# Designing a minibinder for a propanediol utilization protein

Our target is a propanediol utilization protein (dehydratase) from Enterobacterales.

Target sequence: MAKYSLTPRVKMLAERLVSRNSSISTERATIFDSLDNNIAGVPQAIKPAQRFYQFIRHFPSYIAQDELIIGSQSSTPRGAIFHSEEEVRSDSIYRFLSINNSVASPDYMLVVNQGFLAIKAQLEDRMRSIGSAVNRSSMDEANFCKSAIYACDAALYFAQLLSAKAENLAAMEGNPYRKAELLESAAILRKVPAKPAETFKEAVQVFYLLQLILHLENGSYAINPMGFDKALYPFYQRDIDQVV

Starting minibinder: GFRAIAREIAENPEKYPSEQLREMAELFLELMEKNGEDEEDDEEKDGEMAFIFFKVLQTEYIERNR

Structure prediction before any mutation:
């Protein structure tokens, strides 16, 4: 009996993701625990961002069944993730949050409207303007820029991984409608968040990817999806106007 | 928390005219109750549920406009 007019896909996704039998994933914690923390010559101010970049390079990139906005933090349906043993003992991993918040926080519009390639180029220009001056203030600023560049590179690499995963799944997909969906998602992630988003679906995928990154960094903190409507509204209105 | 927001949406249709938004809030409240997640405030679980709610709601909007 259909109680709701929601699409079958959405009902199925909601049931799966809110499932009573959801499990806790250790996949994130296992990867973090395997990383080498003592890379020589890396300042402590940069280590959290570099460590997250290393994590992303080993992250398998999960795409759950029937997703249109792709990406999951684990292979399990609900995929609750926990902090690693090292994270419980150490605060160093959480310092990355302040840098990523400057890139991904209430100014999600910066990533959506400019893309990470432009943001990275601005950071590189800022580092060049610091130049040969070596003092406490310029060193702190350079370390901030280096950490932010690692965050940009992590997001860019993650989008490439998800795009490649979607293409691989599409190649094995027997259902032509699902295959087309996966190929579209792959194409979107080849464009965003590297370049500006231009459609509602692109903007939503960027927002979701940025939130997924925050979950993977922090183990499920710092989410405020209720602010997303304000940021997404211009793209939603644009797509509706084109239909008329 | 998330339950309070979802209940506000579900119970105030004149304030939240989107049928999809209201139905999604009702569905999530039903599923969470069925799942035995009536227990209280847990900031981490609220964050996860809001994250899932955002994804599924946006999926509904995209699918309806295809």
């Amino acid at each position: 009996m259909a109680k709701y007019s929601l699409t079958p896909r959405v009902k199925m996704l909601a049931e799966r993701l809110v499932s009573r039998n959801s499990s806790i994933s250790t996949e994130r914690a296992t990867i973090f625990d395997s990383l080498d923390n003592n890379i020589a010559g890396v300042p402590q101010a940069i280590k959290p961002a570099q460590r997250f970049y290393q994590f992303i390079r080993h992250f398998p990139s999960y795409i759950a069944q029937d997703e249109l906005i792709i990406g999951s933090q684990s292979s399990t349906p609900r995929g609750a993730i926990f902090h690693s043993e090292e994270e419980v003992r150490s605060d160093s991993i959480y310092r990355f949050l302040s840098i990523n918040n400057s890139v991904a926080s209430p100014d999600y519009m910066l990533v959506v409207n400019q893309g990470f390639l432009a943001i990275k180029a601005q950071l590189e220009d800022r580092m060049r303007s610091i130049g040969s001056a070596v003092n406490r203030s310029s060193m702190d600023e350079a370390n901030f820029c280096k950490s932010a560049i690692y965050a940009c590179d992590a997001a860019l690499y993650f989008a490439q991984l998800l795009s490649a995963k979607a293409e691989n799944l599409a190649a094995m997909e027997g259902n032509p409608y699902r295959k087309a969906e996966l190929l579209e998602s792959a194409a979107i992630l080849r464009k965003v968040p590297a370049k500006p988003a231009e459609t509602f679906k692109e903007a939503v995928q960027v927002f979701y990817l940025l939130q997924l990154i925050l979950h993977l960094e922090n183990g499920s903190y710092a989410i405020n999806p209720m602010g997303f409507d304000k940021a997404l509204y211009p793209f939603y209105q644009r797509d509706i106007d084109q239909v008329v | 928390g998330f339950r309070a927001i979802a209940r506000e949406i579900a119970e105030n249709p004149e304030k939240y005219p989107s049928e999809q938004l209201r139905e999604m809030a009702e569905l999530f409240l039903e599923l969470m109750e069925k799942n035995g997640e009536d227990e209280e405030d847990d900031e981490e679980k609220d964050g996860e549920m809001a994250f899932i709610f955002f994804k599924v709601l946006q999926t509904e909007y995209i699918e309806r406009n295809r």

Every structure and every effect on binding here comes from computation, not from experiment.

## Helices 2 and 3 beside the target's loops

Our first candidate is N35Y, and placed in the starting design, our parent, it seems very unfavorable to predicted binding. At the end of binder helix 2, N35 hydrogen-bonds to the backbone of target V18 and touches S19 and R20. Tyrosine only leans against V18, and the binder shifts. The short amide probably supplies a well-placed bond that the ring cannot.

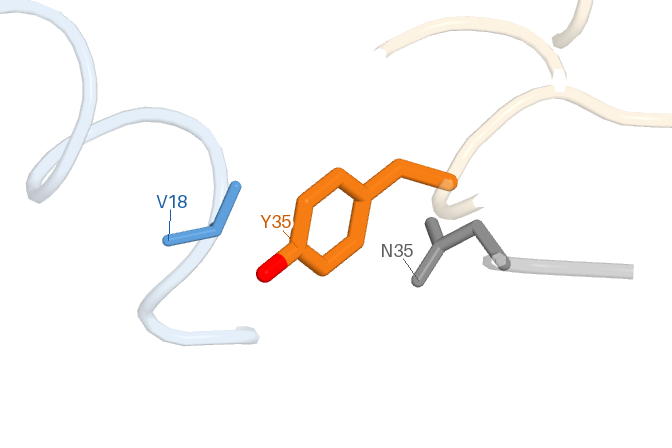
N35Y near target V18, with the old binder laid onto the new pose; in close-ups, the old side chain is gray, the new one orange and target residues blue. Each close-up shows one of several predicted models, with close polar atoms joined by dashes; the discussion ignores those that don't recur across predictions.

For G47Q, we'd expect much weaker binding than the parent's. This helix 3 glycine just grazes target I223, while glutamine reaches P225. Perhaps there is little room for a side chain, though the contacts don't settle it.

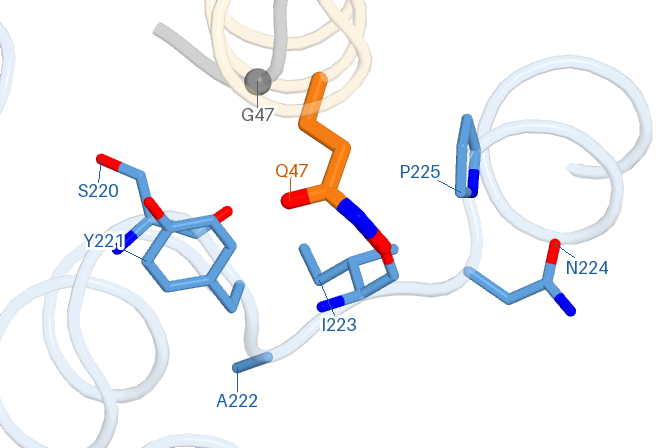
G47Q beside the target stretch from S220 to P225.

## Helix 2 along the target's N-terminal region

L31Y strongly disfavors binding in the model. The binder's leucine rests against A14, E15 and V18 on a target helix. With tyrosine, we get no reliable placement, so we can only suspect that the ring fits poorly.

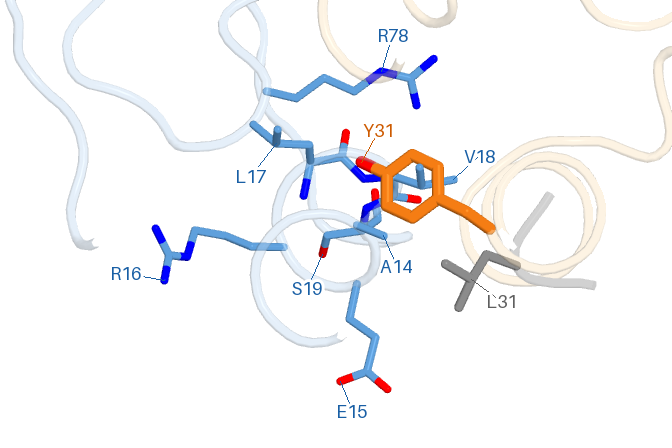
L31Y laid onto the parent's pose, near target A14, E15 and V18.

What about L31M? It too seems very unfavorable to predicted binding. Methionine is greasy and flexible, yet the binder's position becomes uncertain. Being hydrophobic is apparently not enough here.

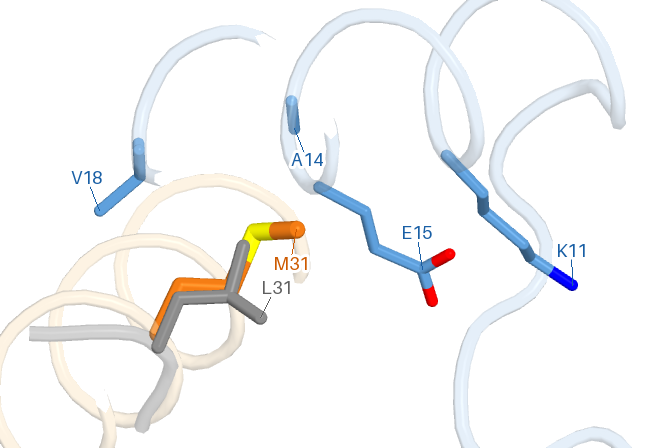
L31M laid onto the parent's pose, near target K11, A14, E15 and V18.

With L31F, we'd expect binding far below the parent's. The ring keeps target V18 and finds L17, but gives up A14 and E15 as the binder moves.

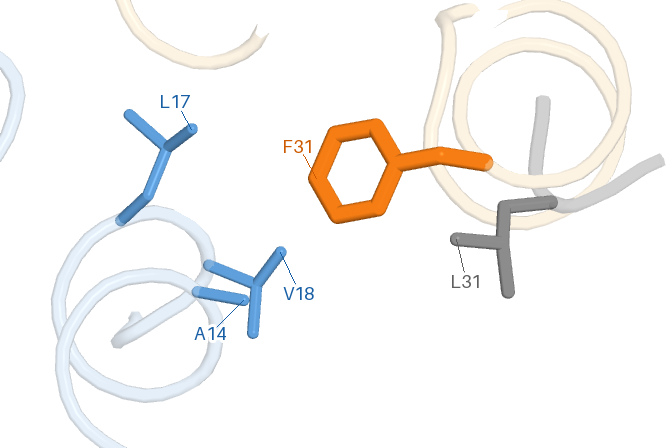
L31F with target A14, L17 and V18, the old binder laid onto the new pose.

L31I also weighs heavily against predicted binding. Isoleucine matches leucine's size but branches nearer the backbone, and no dependable pose emerges. Together, these substitutions suggest that the patch suits leucine's particular shape.

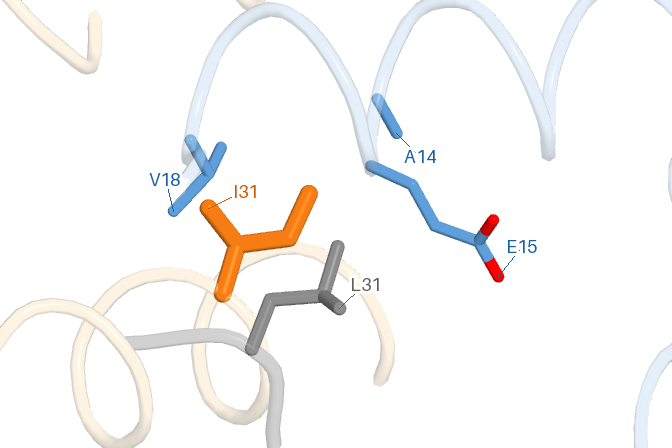
L31I laid onto the parent's pose, near target A14, E15 and V18.

One turn back, L27F appears very unfavorable to modelled binding. Phenylalanine keeps leucine's contacts with target Y4, L6 and A14, and adds K11. Elsewhere, though, binder E23 loses its hydrogen bond to the target's L6 backbone, and binder E37 its salt bridge to target R78. The extra bulk may unsettle the helix's fit.

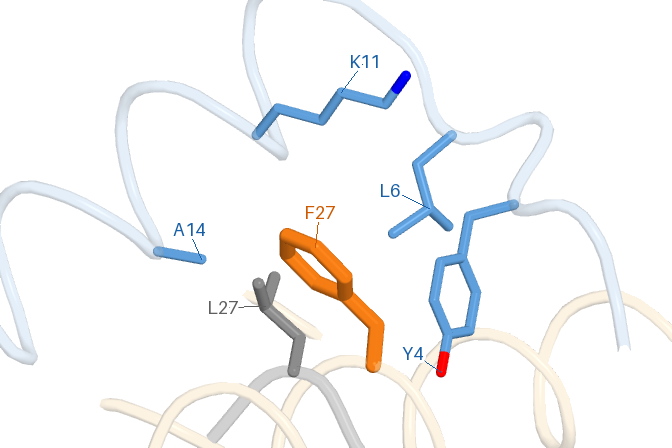
L27F among target Y4, L6, K11 and A14.

For E19W, we'd expect much weaker binding than the parent's. The glutamate, early in helix 2, only brushes target S5, and tryptophan leaves the complex poorly defined. So slight a contact doesn't explain the loss.

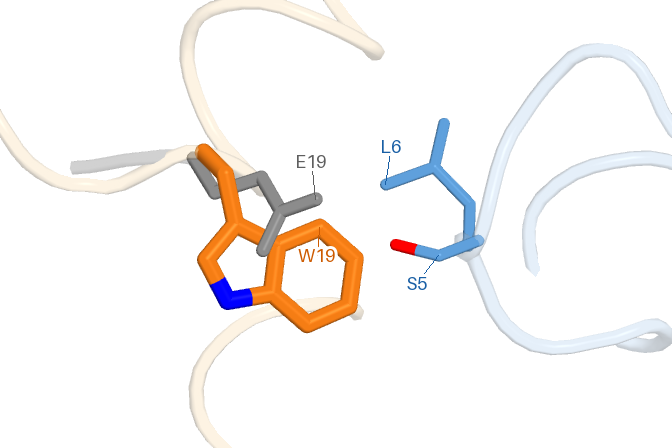
E19W laid onto the parent's pose, near target S5 and L6.

N35Q sharply disfavors predicted binding. Glutamine keeps the amide but adds a carbon, and no trustworthy pose results. As with tyrosine, we can infer that asparagine's reach to the target's V18 backbone is hard to replace.

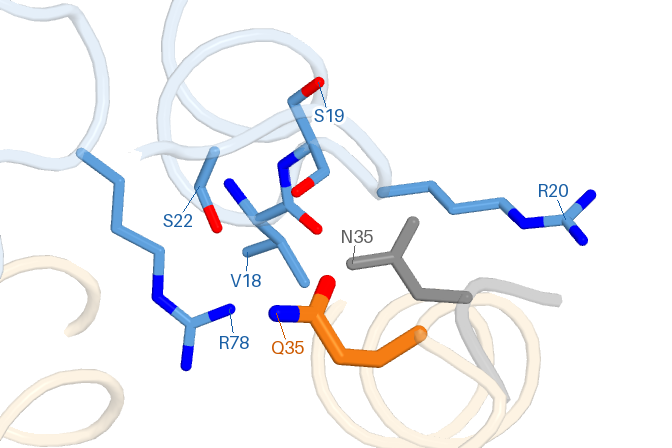
N35Q laid onto the parent's pose, near target V18, S19 and R20.

## The binder's tail and its helix faces

R66K seems very unfavorable to modelled binding. The binder's terminal arginine forms a salt bridge with target E181, despite lying near the positive R9. Lysine keeps the charge, yet the docking becomes uncertain. Arginine's longer reach and broader charged group may matter.

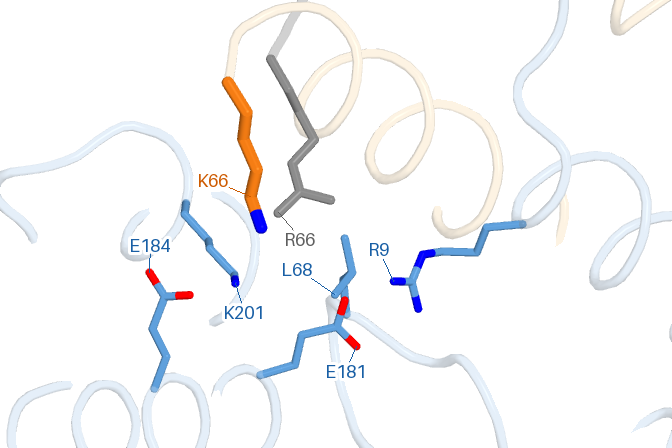
R66K near target R9 and E181.

For T59V, we'd expect weaker binding than the parent's. In helix 3, threonine sits against target V10 and L68. Valine swaps its hydroxyl for a methyl, keeps both neighbors and adds R9 and L13, while binder R66 packs less against target E181. The added contacts bring no net benefit, and the cause is unclear.

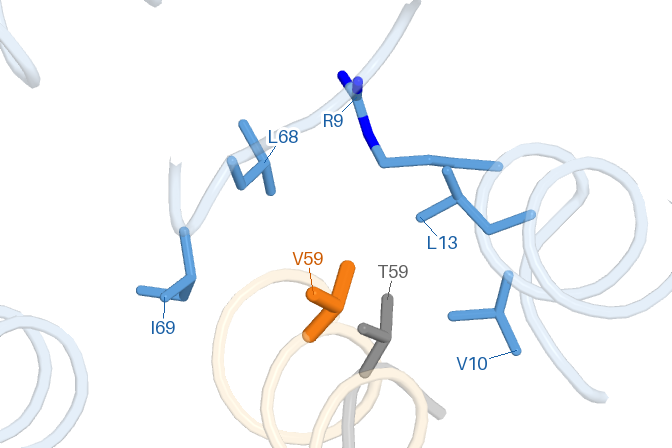
T59V among target R9, V10, L13 and L68.

M32A strongly disfavors binding in the model. This helix 2 methionine scarcely meets target V18, but with alanine the binder has no reliable placement. Methionine might instead support the binder's own fold.

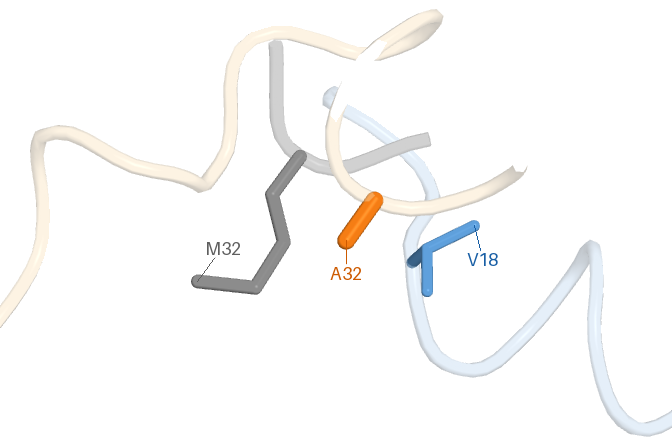
M32A near target V18.

Q20A, placed in the parent, seems favorable to predicted binding. Near the start of helix 2, glutamine only skims target L6, whereas alanine settles against Y4, as does binder E19. Farther off, binder E43 meets target A222, and binder E44 hydrogen-bonds to the target's Y221 backbone.

A small, helix-friendly residue may let the binder seat better, even though its E23 loses hydrogen bonds to target S5. We carry Q20A forward, making this candidate the parent.

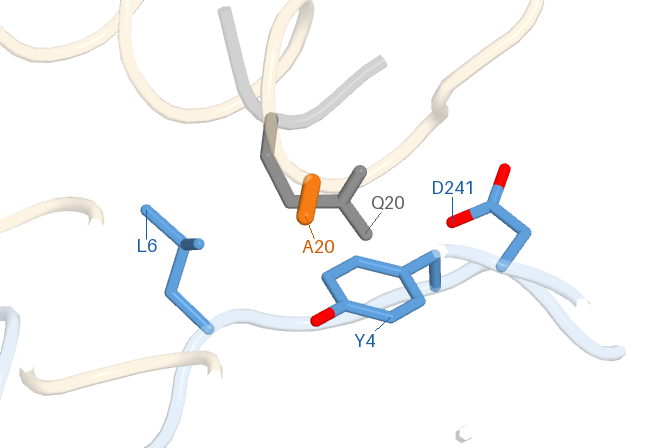
Q20A beside target Y4 and L6.

## Along helix 3

For E48S, we'd expect binding far weaker than the new parent's. The binder's glutamate touches target Y221 and forms a salt bridge with R78. Serine hydrogen-bonds to target Q73 and S220 instead, and binder E43 and E44 lose their contacts with the target's S220–A222 loop. The new bonds apparently cannot replace the longer, charged side chain.

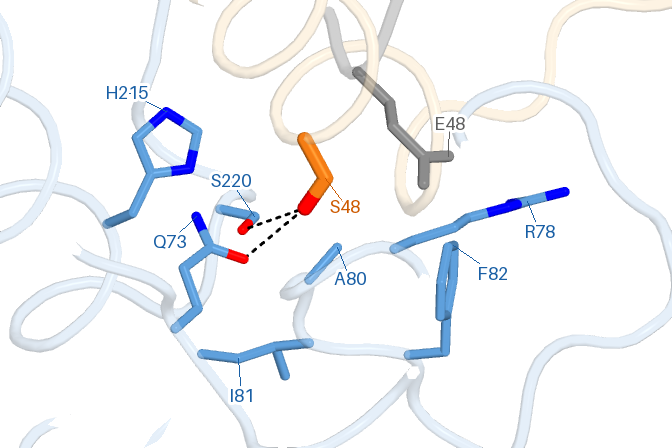
E48S near target Q73, R78 and S220.

Y61K heavily disfavors predicted binding. Both side chains touch target F200, but a charged, flexible lysine is probably a poorer partner for that ring than tyrosine. Binder E44 also lets go of target S220 and Y221.

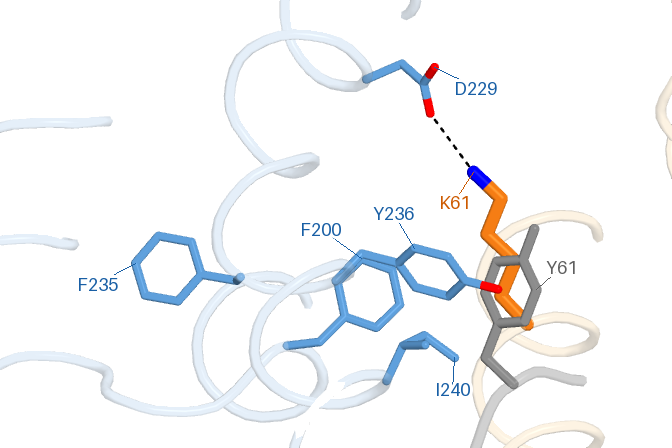
Y61K beside target F200.

V56D appears unfavorable to modelled binding. Valine nestles against target V10 and A14, while aspartate only grazes them and L13. Binder F54 also loses target F228 and L232. A charge on this greasy patch probably costs hydration without finding a partner.

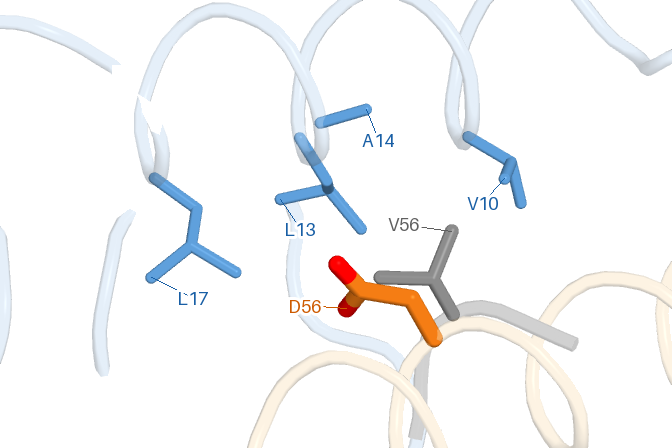
V56D facing target V10, L13 and A14.

With E60P, we'd expect much weaker binding than the parent's. The glutamate hydrogen-bonds to target Y4 and T7 and lies against L6 and V10. Proline yields no dependable pose, plausibly because it cannot make those bonds and tends to break helices.

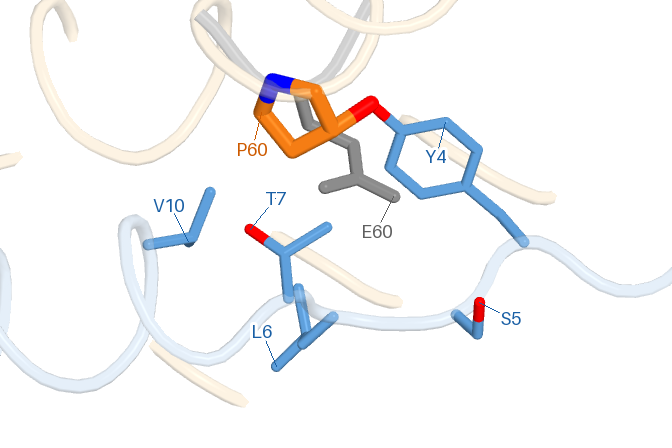
E60P laid onto the parent's pose, near target Y4, L6, T7 and V10.

K45R favors predicted binding to the target. The binder's lysine has no lasting target contact, but arginine hydrogen-bonds to the backbone of V18. Binder E37 also gains contact with target R20, and binder M49 with target V18. Arginine's reach seems to outweigh the like charge of nearby R20, and we keep this edit.

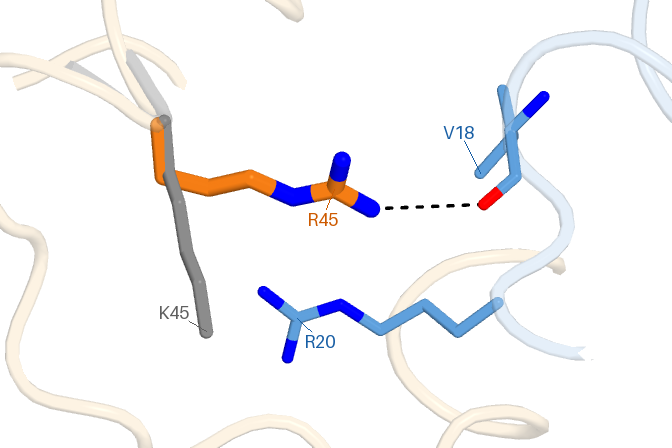
K45R near target V18 and R20.

## What the target wants

The best design overall is Q20A/K45R. Its predicted binding is far stronger than the starting design's, and its interface is modelled with confidence.

Final sequence: GFRAIAREIAENPEKYPSEALREMAELFLELMEKNGEDEEDDEERDGEMAFIFFKVLQTEYIERNR

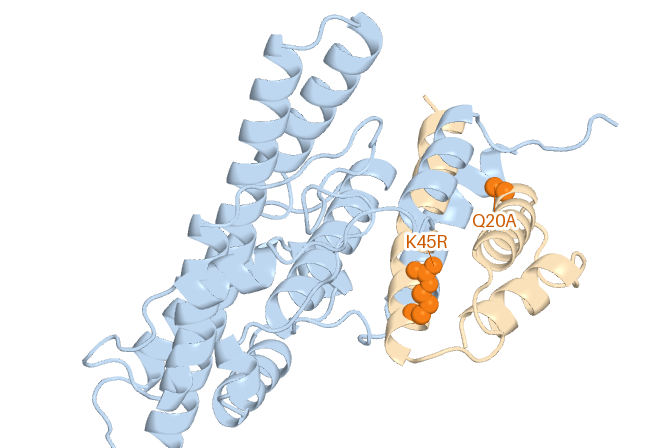
The whole final complex, with the target pale blue, the binder pale orange and the changed side chains, A20 and R45, as orange spheres.

The predictions favor closely fitted hydrophobic side chains along the target's L6, V10, A14 and V18: leucine at binder positions 27 and 31, and valine at 56. They also prefer a small alanine at 20, methionine at 32, glycine at 47, threonine at 59, and tyrosine at 61 against target F200.

Around these, they favor polar groups with the appropriate reach. Binder N35 and R45 bond to the target's V18 backbone, binder E60 to target Y4 and T7, and binder R66 to target E181, while binder E48 lies against target Y221.

Other anchors are never edited, so their roles rest on modelled contacts alone. Binder F51, F54 and I62 cover the target's largely hydrophobic surface around F200, F207, Y208 and L212. Binder K55 and E63 form salt bridges with target E67 and R9, respectively.

The predictions argue against added bulk at binder positions 19, 27, 31, 35 and 47, charge at 56 or 61, a short serine at 48, and proline at 60. Even conservative swaps at 31, 35, 59 and 66 fare worse, so the models appear to reward exact shape and reach over simply touching more of the target.